Researcher: The target is the Mga helix-turn-helix domain-containing protein from Eubacteriales, a small helical domain. The site mixes greasy side chains with lysines and asparagines, so a binder must bury oily surface, answer positive charge and satisfy polar groups, all within one small patch. The binder is a nanobody. Residues are numbered sequentially along each chain as shown.

Target sequence: MTDKNLLMYYMAKKNLNNNGLARVLGISVSSLYRKKSGISDFTRNEIQSIKKELDLNGEEVMRIFFN

Starting nanobody: EVQLVESGGGLVQAGDSLRLSCTASGRSISKLIVAWFRQAPGKEREFVSVILLSGGLRDYADSVRGRFSISADSAKNTVYLQMNSLKPEDTAVYYCAVFGDLPSSGYPAYDGNKHWGQGTQVTVSS

Modelled complex:
């Protein structure tokens, strides 16, 4: 389960908006919205890309994506 | 739509304090991520501080940790940045910005990383 607010909090720390994250993941902004809302899931590759882009440690990844 | 108005900048001496304000209209800050950024001449805009009021979360860039504090007054729909022990390297234009999915009309087209106005200049002389 993705914690949308926690994800956006870490995005703000890197000045990364929804358009920027969608570009990083190679998906549309609409697709990103559905993934952040829990309508669809982030893939393993997408989670790894987010981890790298936001400079997250393992605990932070668990709190955002595996809540 | 959210609108943010920054205020509180000025010219001060090293060691002084200032408090910046960011007043929101259009939406409650209780459901938003509000951040402060700054940009010095010839440099890229850098993160300063962030607050997520609904989660009780806040954080700071390492360069300001222990000197700056971020807070909010929900009744006034206002976020504050208290800046203590100011240094010349803190000289910059300070911007507040909103992060979040603020969609209209069924598409999440809103880019929540907007600056509300021209920012507020903070100048710290040595």

Modeller: Nothing here is measured: the structures are modelled, and whether a mutation strengthens, weakens or preserves binding is also judged by computation. In the starting model, the nanobody's CDR1 and CDR2 gather around the target's Met8, Tyr9 and Lys13, while CDR3 reaches Met11, Ala12, Tyr33 and Lys36.

Researcher: Take D59G in CDR2 with G100R and D101A in CDR3. Two acids go and a base arrives. What happens?

Modeller: This variant scores far below the starting design, which stays the reference. Asp59 pairs with the target's Lys13 and also makes a backbone hydrogen bond to Tyr9; Asp101 forms a salt bridge with Lys36; Gly100 only grazes Met8. With the mutations, the model can't settle on a placement, so there are no new contacts to read. Losing two negative charges opposite lysines is a likely reason, but the three mutations can't be separated.

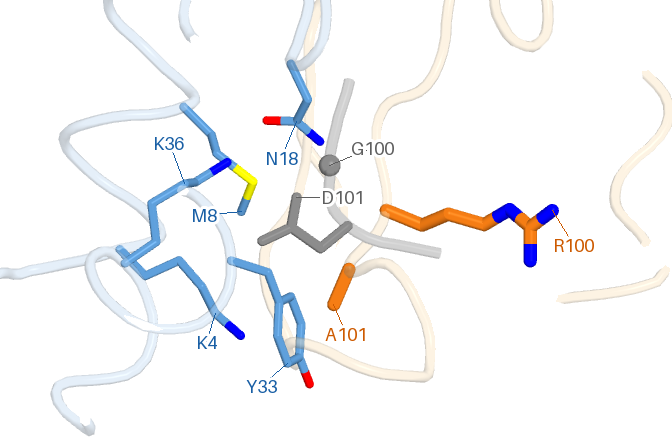
Close-up of D101A and G100R laid onto the earlier design's pose, with old side chains gray, new ones orange and the target's Lys4, Met8, Asn18, Tyr33 and Lys36 blue. In every panel, a dashed line is a polar contact in that particular model; only those that persist from model to model count as bonds in the text.

Researcher: Now I33W in CDR1, with F99L and D111T in CDR3. One position gains an aromatic ring and another loses one.

Modeller: Predicted affinity decreases sharply, and the starting design is kept. Ile33 sits against the target's Met8 and Tyr9, Phe99 against Met11 and Ala12, and Asp111 lies near Asn19 without much contact. The variant has no reliable pose. Perhaps Trp is too bulky for the place Ile fills, though F99L or D111T could equally be to blame.

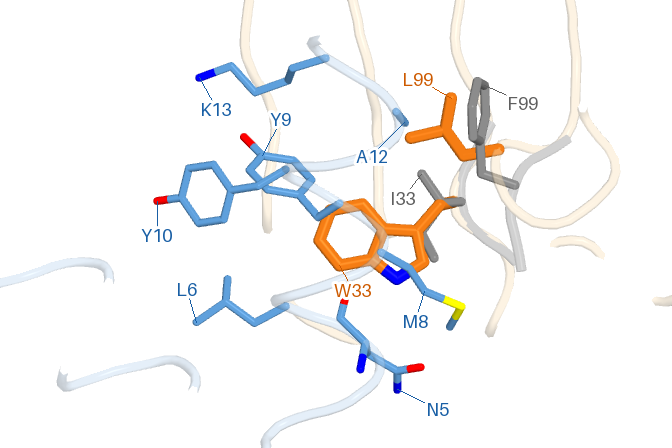
Close-up of I33W and F99L laid onto the earlier design's pose, with the target's Asn5, Leu6, Met8, Tyr9, Tyr10, Ala12 and Lys13.

Researcher: What about D59F alone, an aromatic ring in place of the CDR2 acid?

Modeller: It is predicted to destabilize the complex severely, so Asp59 remains. This is a single mutation, so the result belongs to this position. Asp59 offers Lys13 a negative charge; Phe can't, and that is the probable cause. The model finds no dependable pose for the variant, so what Phe59 would touch is unknown.

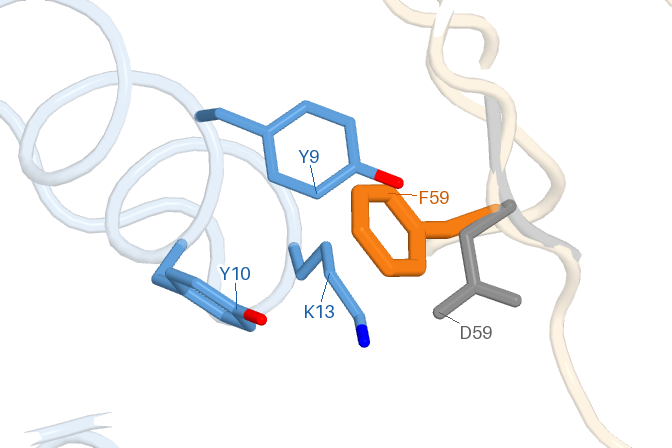
Close-up of D59F laid onto the earlier design's pose, with the target's Tyr9, Tyr10 and Lys13.

Researcher: Then L57F in CDR2 with Y107F and Y110W in CDR3, all ending in aromatic side chains.

Modeller: It ranks worse than the best design so far, though the drop is smaller than the previous ones. Leu57 rests on the target's Tyr9, while Tyr107 and Tyr110 make only marginal contact, near Ser30 and Asn18. The variant's interface can't be modelled with confidence, so the contacts don't explain the loss or say which mutation matters. The design is unchanged.

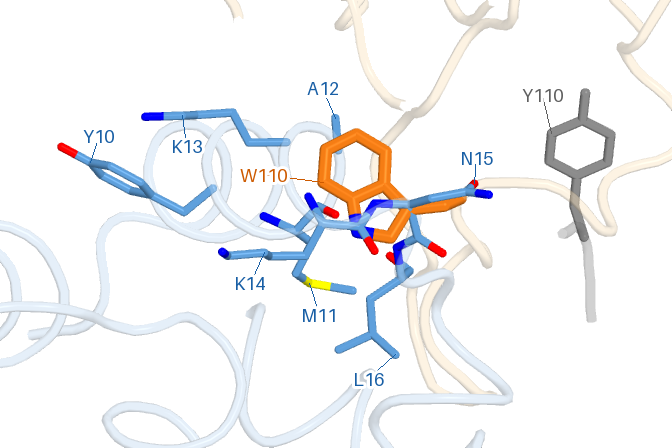
Close-up of Y110W laid onto the earlier design's pose, with the target's Tyr10, Met11, Ala12, Lys13, Lys14, Asn15 and Leu16.

Researcher: Next, I33T in CDR1 with L57D and D59W in CDR2. Polarity rises at two positions and falls at the third.

Modeller: By the model, this variant is much less likely to bind, and it is dropped. Ile33 and Leu57 both cover Tyr9, and Asp59 holds Lys13. The mutations put polar groups where the oily contacts were and a neutral ring where the charge was, a mismatch that may account for the result. Again no trustworthy pose emerges, and the three effects stay tangled.

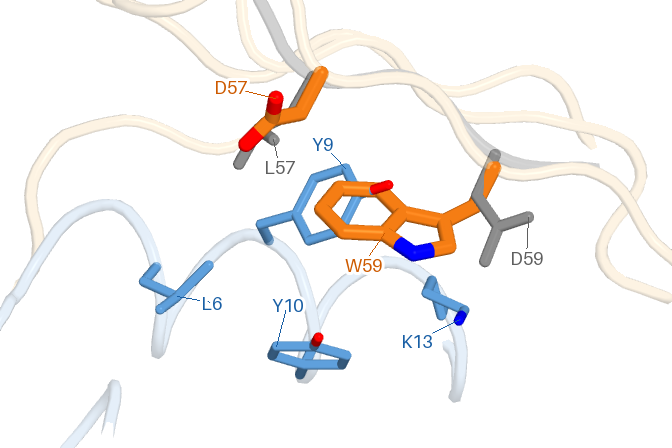
Close-up of D59W and L57D laid onto the earlier design's pose, with the target's Leu6, Tyr9, Tyr10 and Lys13.

Researcher: And F99W alone, in CDR3? It trades one aromatic residue for a larger one.

Modeller: It scores far above the starting design and becomes the best design so far. Phe99 lies against the target's Met11 and Ala12. Trp99 keeps Ala12, gives up Met11, reaches Asn15 and adds a side-chain hydrogen bond to the backbone of Leu16. Trp is larger than Phe and can hydrogen-bond, which plausibly suits a spot where greasy and polar groups meet.

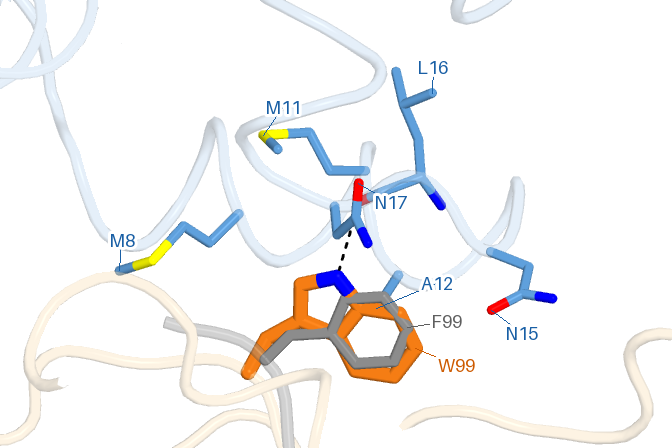
Close-up of F99W with the target's Met8, Met11, Ala12, Asn15, Leu16 and Asn17.

Researcher: With Trp99 in place, consider L52P in CDR2 plus G100S and Y110V in CDR3.

Modeller: Predicted affinity falls steeply, so the Trp99 design stands. Leu52 covers Asn5 and Tyr9, but Pro52 only brushes Tyr9. Tyr110 loses its packing on Tyr33 when it becomes Val, while residue 100 stays at the edge of Met8. The whole pose shifts: Trp99 gains Met8, but Leu57, Arg58 and Asp59 lose contacts with Tyr9 or Lys13. That weakened CDR2 contact probably hurts, whichever mutation starts it.

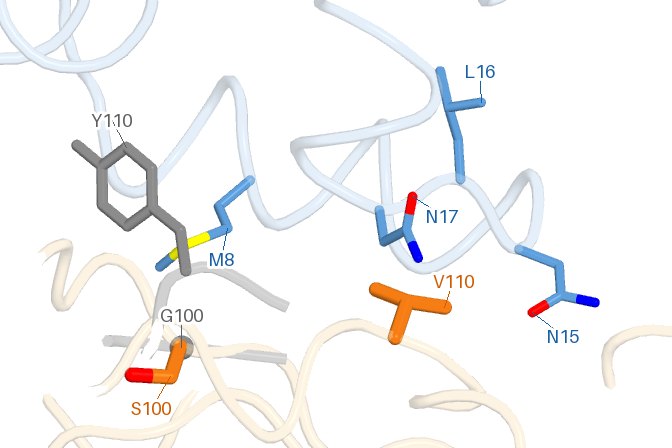
Close-up of Y110V and G100S, the old binder laid onto the new pose, with the target's Met8, Asn15, Leu16 and Asn17.

Researcher: Try I33V in CDR1 with Y110R and D111G in CDR3: a slight trim, a new positive charge and a lost negative one.

Modeller: This variant ranks better and is carried forward. Val33 keeps Ile33's contacts with Met8 and Tyr9. Arg110 gives up Tyr110's packing on Tyr33 for a light touch on Asn19 and Val29, and Gly111 stays close to the asparagines. Nearby, the binder's Asn113 gains a side-chain hydrogen bond to the backbone of the target's Asn18. That polar contact may help, but no single mutation can claim the gain.

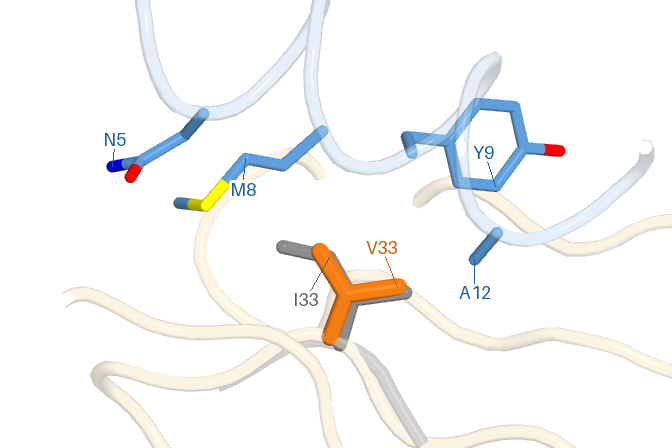
Close-up of I33V with the target's Asn5, Met8, Tyr9 and Ala12.

Researcher: On that background, L57Y and R58T in CDR2 with D101T in CDR3?

Modeller: The complex is predicted to be strongly destabilized, and the mutations are not kept. Tyr57 still covers Tyr9 and adds Leu6, and Thr58 preserves the backbone hydrogen bond to Tyr9. Asp101, however, forms a salt bridge with Lys4 in this parent, and Thr101 has no lasting contact. Asn113 also lets go of Asn18. Loss of the acid facing a lysine is a reasonable suspect, not a proven one.

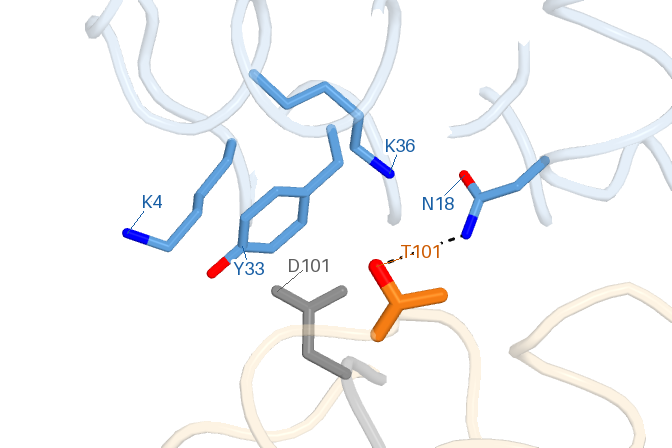
Close-up of D101T with the target's Lys4, Asn18, Tyr33 and Lys36.

Researcher: What of I51L and L57E in CDR2, with R110E in CDR3 reversing a charge?

Modeller: It scores below the best design so far, which doesn't change. Glu57 keeps its contact with Tyr9 and even gains a salt bridge with the target's Arg63. Leu51 loses Ile51's faint touch on Tyr9, Glu110 stays near Val29 but leaves Asn19, and Asn113 loses its hold on Asn18. The new ion pair evidently isn't enough, perhaps because of that lost polar contact.

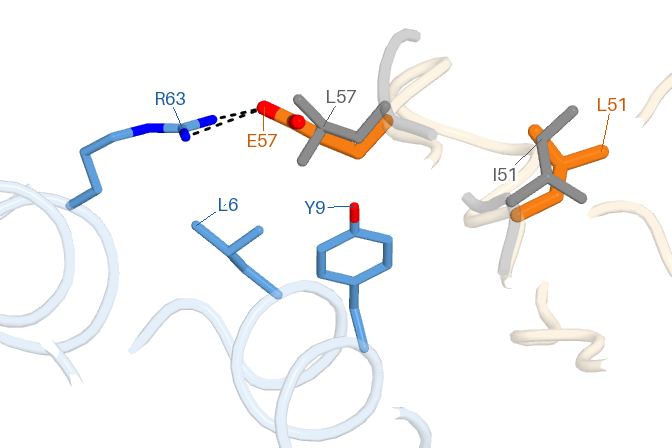
Close-up of L57E and I51L with the target's Leu6, Tyr9 and Arg63.

Researcher: L57Y again, now with A109P and N113G in CDR3?

Modeller: The model considers this variant far less likely to bind, and the parent is retained. Tyr57 again reaches both Leu6 and Tyr9. In CDR3, Pro109 loses Ala109's contact with Tyr33, and Gly113 has no side chain to replace Asn113's hydrogen bonds and packing at Asn18. The pose moves, and Lys114 and Trp116 lose contacts with Asn15 and Asn17. The missing Asn side chain likely contributes, but the mutations came together.

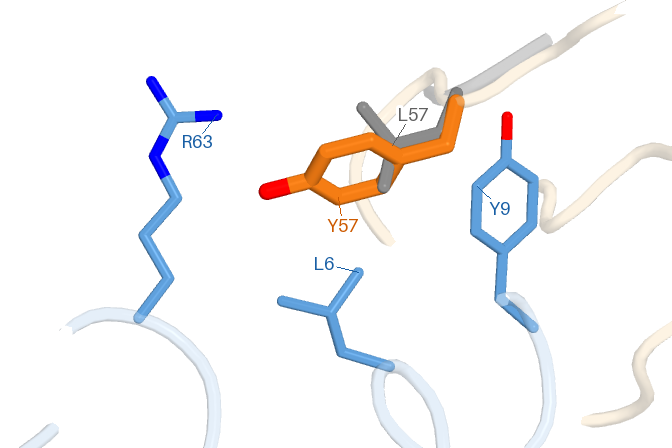
Close-up of L57Y with the target's Leu6, Tyr9 and Arg63.

Researcher: L52F alone, a larger and aromatic side chain in CDR2?

Modeller: It ranks far worse, so Leu52 stays. Leu52 nestles against the target's Asn5 and Tyr9. Phe is also greasy, so lost oiliness is an unlikely culprit; its greater size may be the problem. The variant yields no firm pose to confirm that, but as a single mutation it does tie the loss to this position.

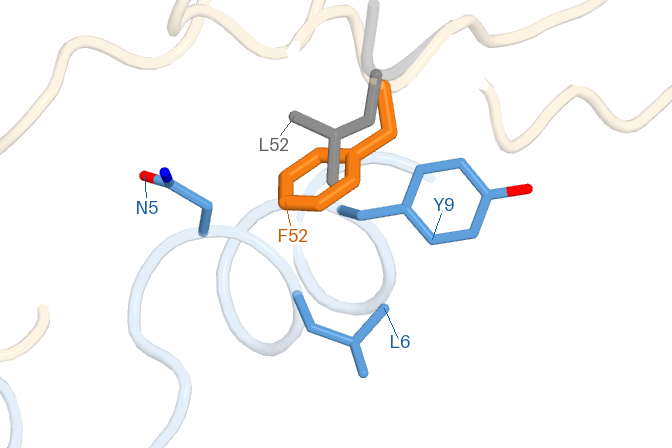
Close-up of L52F laid onto the earlier design's pose, with the target's Asn5, Leu6 and Tyr9.

Researcher: Consider W99F, P108L and A109L, all in CDR3.

Modeller: Predicted affinity decreases greatly, and the best design so far keeps its place. Phe99 touches Met8 and Ala12 but loses Asn15 and the hydrogen bond to Leu16's backbone. Pro108 and Ala109 both pack on Tyr33; neither Leu does so steadily. The pose shifts, Pro103 picks up Tyr33, and Asn113 loses Asn18. The lost contacts across CDR3 fit the result, without showing which mutation sets them off.

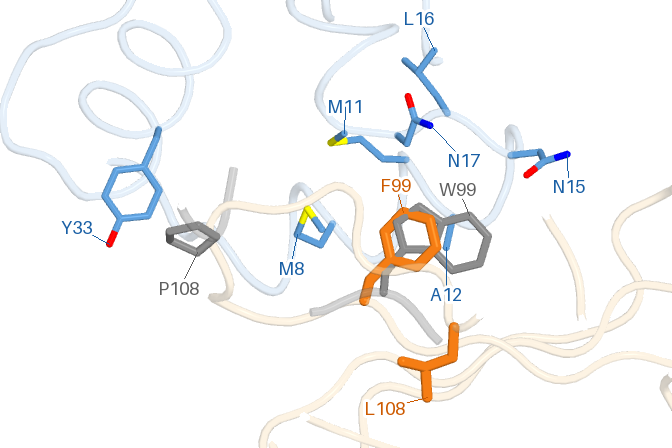
Close-up of W99F and P108L with the target's Met8, Met11, Ala12, Asn15, Leu16, Asn17 and Tyr33.

Researcher: R58S alone in CDR2, a long basic side chain cut short?

Modeller: Its score is about level with the best design so far, and Arg58 is retained. Residue 58 meets Tyr9 through a backbone hydrogen bond, which Ser58 keeps. That presumably explains why the side chain matters little here.

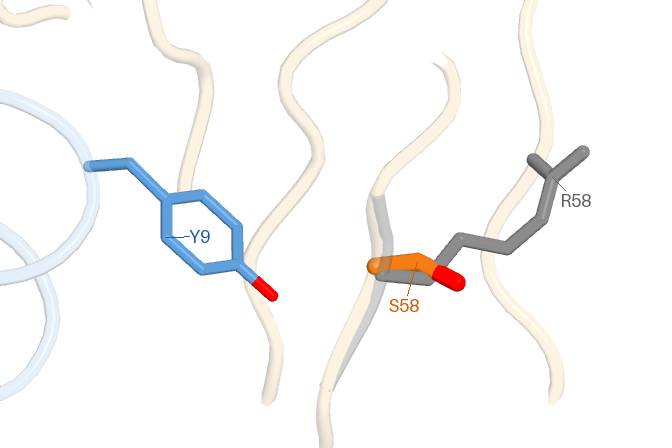
Close-up of R58S with the target's Tyr9.

Researcher: Then G100A, P108L and K114V, three CDR3 mutations toward greasier side chains?

Modeller: This one scores above its parent and replaces it as the best design so far. Ala100 stays near Met8, and Leu108 loses Pro108's contact with Tyr33. Val114 holds Asn17 but gives up Lys114's hydrogen bond to Asn15, which Trp116 also leaves. In exchange, Trp99 extends onto Met11 and Leu16, and Leu52 onto Leu6. That added greasy contact may outweigh the losses; the credit stays shared.

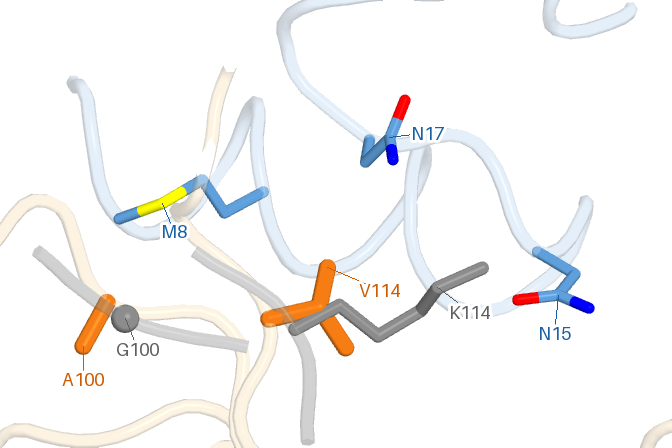
Close-up of K114V and G100A with the target's Met8, Asn15 and Asn17.

Researcher: R58K alone, one basic side chain for another?

Modeller: The model sees essentially no difference, so Arg58 is left in place. Lys58 makes the same backbone hydrogen bond to Tyr9. As with Ser, the side chain seems to have little influence.

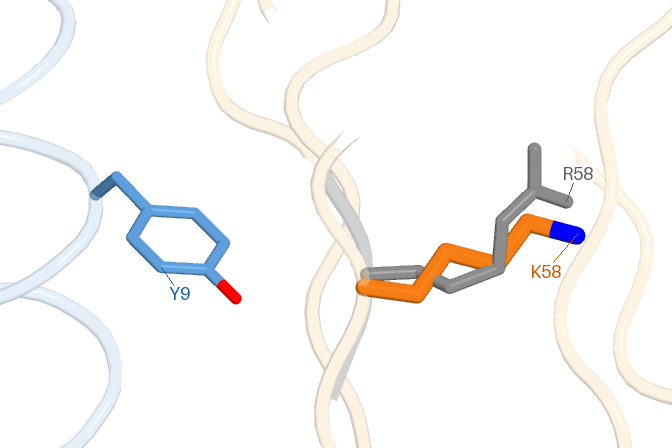
Close-up of R58K with the target's Tyr9.

Researcher: And K31G in CDR1, R58P in CDR2 and W99F in CDR3 together?

Modeller: Predicted affinity is about unchanged, and the mutations are not adopted. Phe99 keeps Met8 and Ala12 but loses Met11, Asn15 and Leu16, including the hydrogen bond. Pro58 loses the backbone hydrogen bond to Tyr9, and Asp101 no longer packs on Lys4. Against that, Gly31 and Arg45 gain backbone hydrogen bonds to Asn5 and Asn15, Phe47 reaches Ala12, and Tyr107 packs on Ser30. Gains and losses may simply balance.

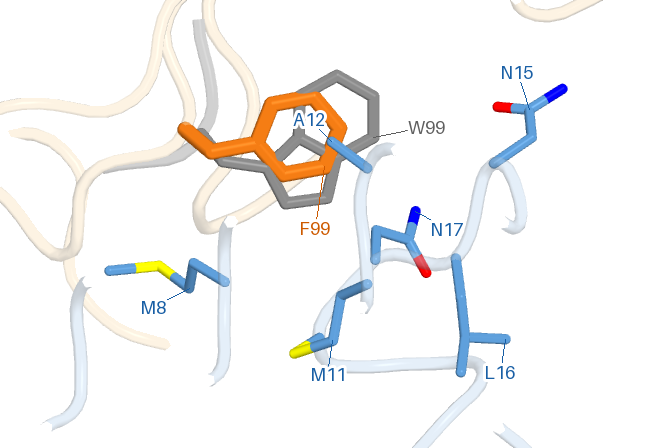
Close-up of W99F with the target's Met8, Met11, Ala12, Asn15, Leu16 and Asn17.

Researcher: Which design stands at the end?

Modeller: The G100A, P108L and K114V variant, which also carries F99W, I33V, Y110R and D111G. It scores far above the start, with a confidently modelled interface.

Final nanobody: EVQLVESGGGLVQAGDSLRLSCTASGRSISKLVVAWFRQAPGKEREFVSVILLSGGLRDYADSVRGRFSISADSAKNTVYLQMNSLKPEDTAVYYCAVWADLPSSGYLARGGNVHWGQGTQVTVSS

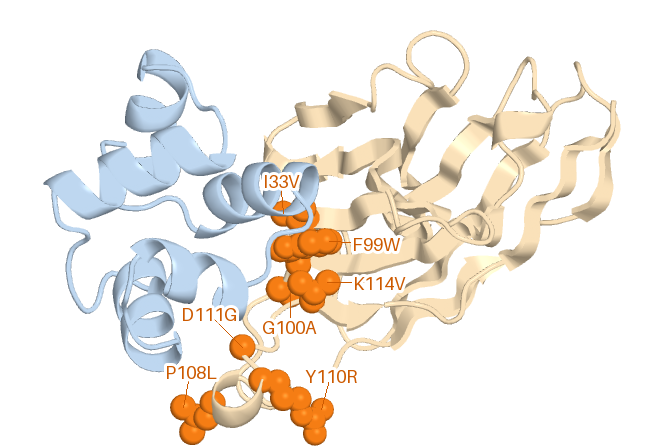
The whole final complex, with the target pale blue, the binder pale orange and the side chains that differ from the start shown as orange spheres.

Researcher: So what does this target want from a binder?

Modeller: The predictions favor a compact, greasy CDR2 and CDR1 around Tyr9. Leu52 is the clearest case: Phe alone costs a great deal, and Pro fails in company. Leu57 is best left as Leu, since Phe, Tyr, Asp and Glu all appear in losing variants, though never alone. At position 33, Ile and Val both serve, while Trp and Thr occur only in losing groups.

Researcher: And the charges?

Modeller: Keep an acid at position 59 facing Lys13; Phe alone is heavily penalized, and Gly and Trp fail in groups. Asp101, facing Lys4 and Lys36, also looks worth keeping, since Ala and Thr both sit in losing groups. Position 58 tolerates Ser or Lys, as its contact comes from the backbone.

Researcher: That leaves CDR3.

Modeller: Trp99 is the strongest single gain, covering Met8, Met11, Ala12, Asn15 and Leu16. Its advantage may depend on context, because Phe99 with K31G and R58P holds level later. Asn113 is worth preserving for its contacts with Asn18, though its replacement was never tested alone. At position 114, Val is acceptable within a winning group. Avoid bulk at position 52, lost acids opposite the lysines, and changes that pull CDR3 away from Asn18. Whether any of these designs truly binds remains unknown.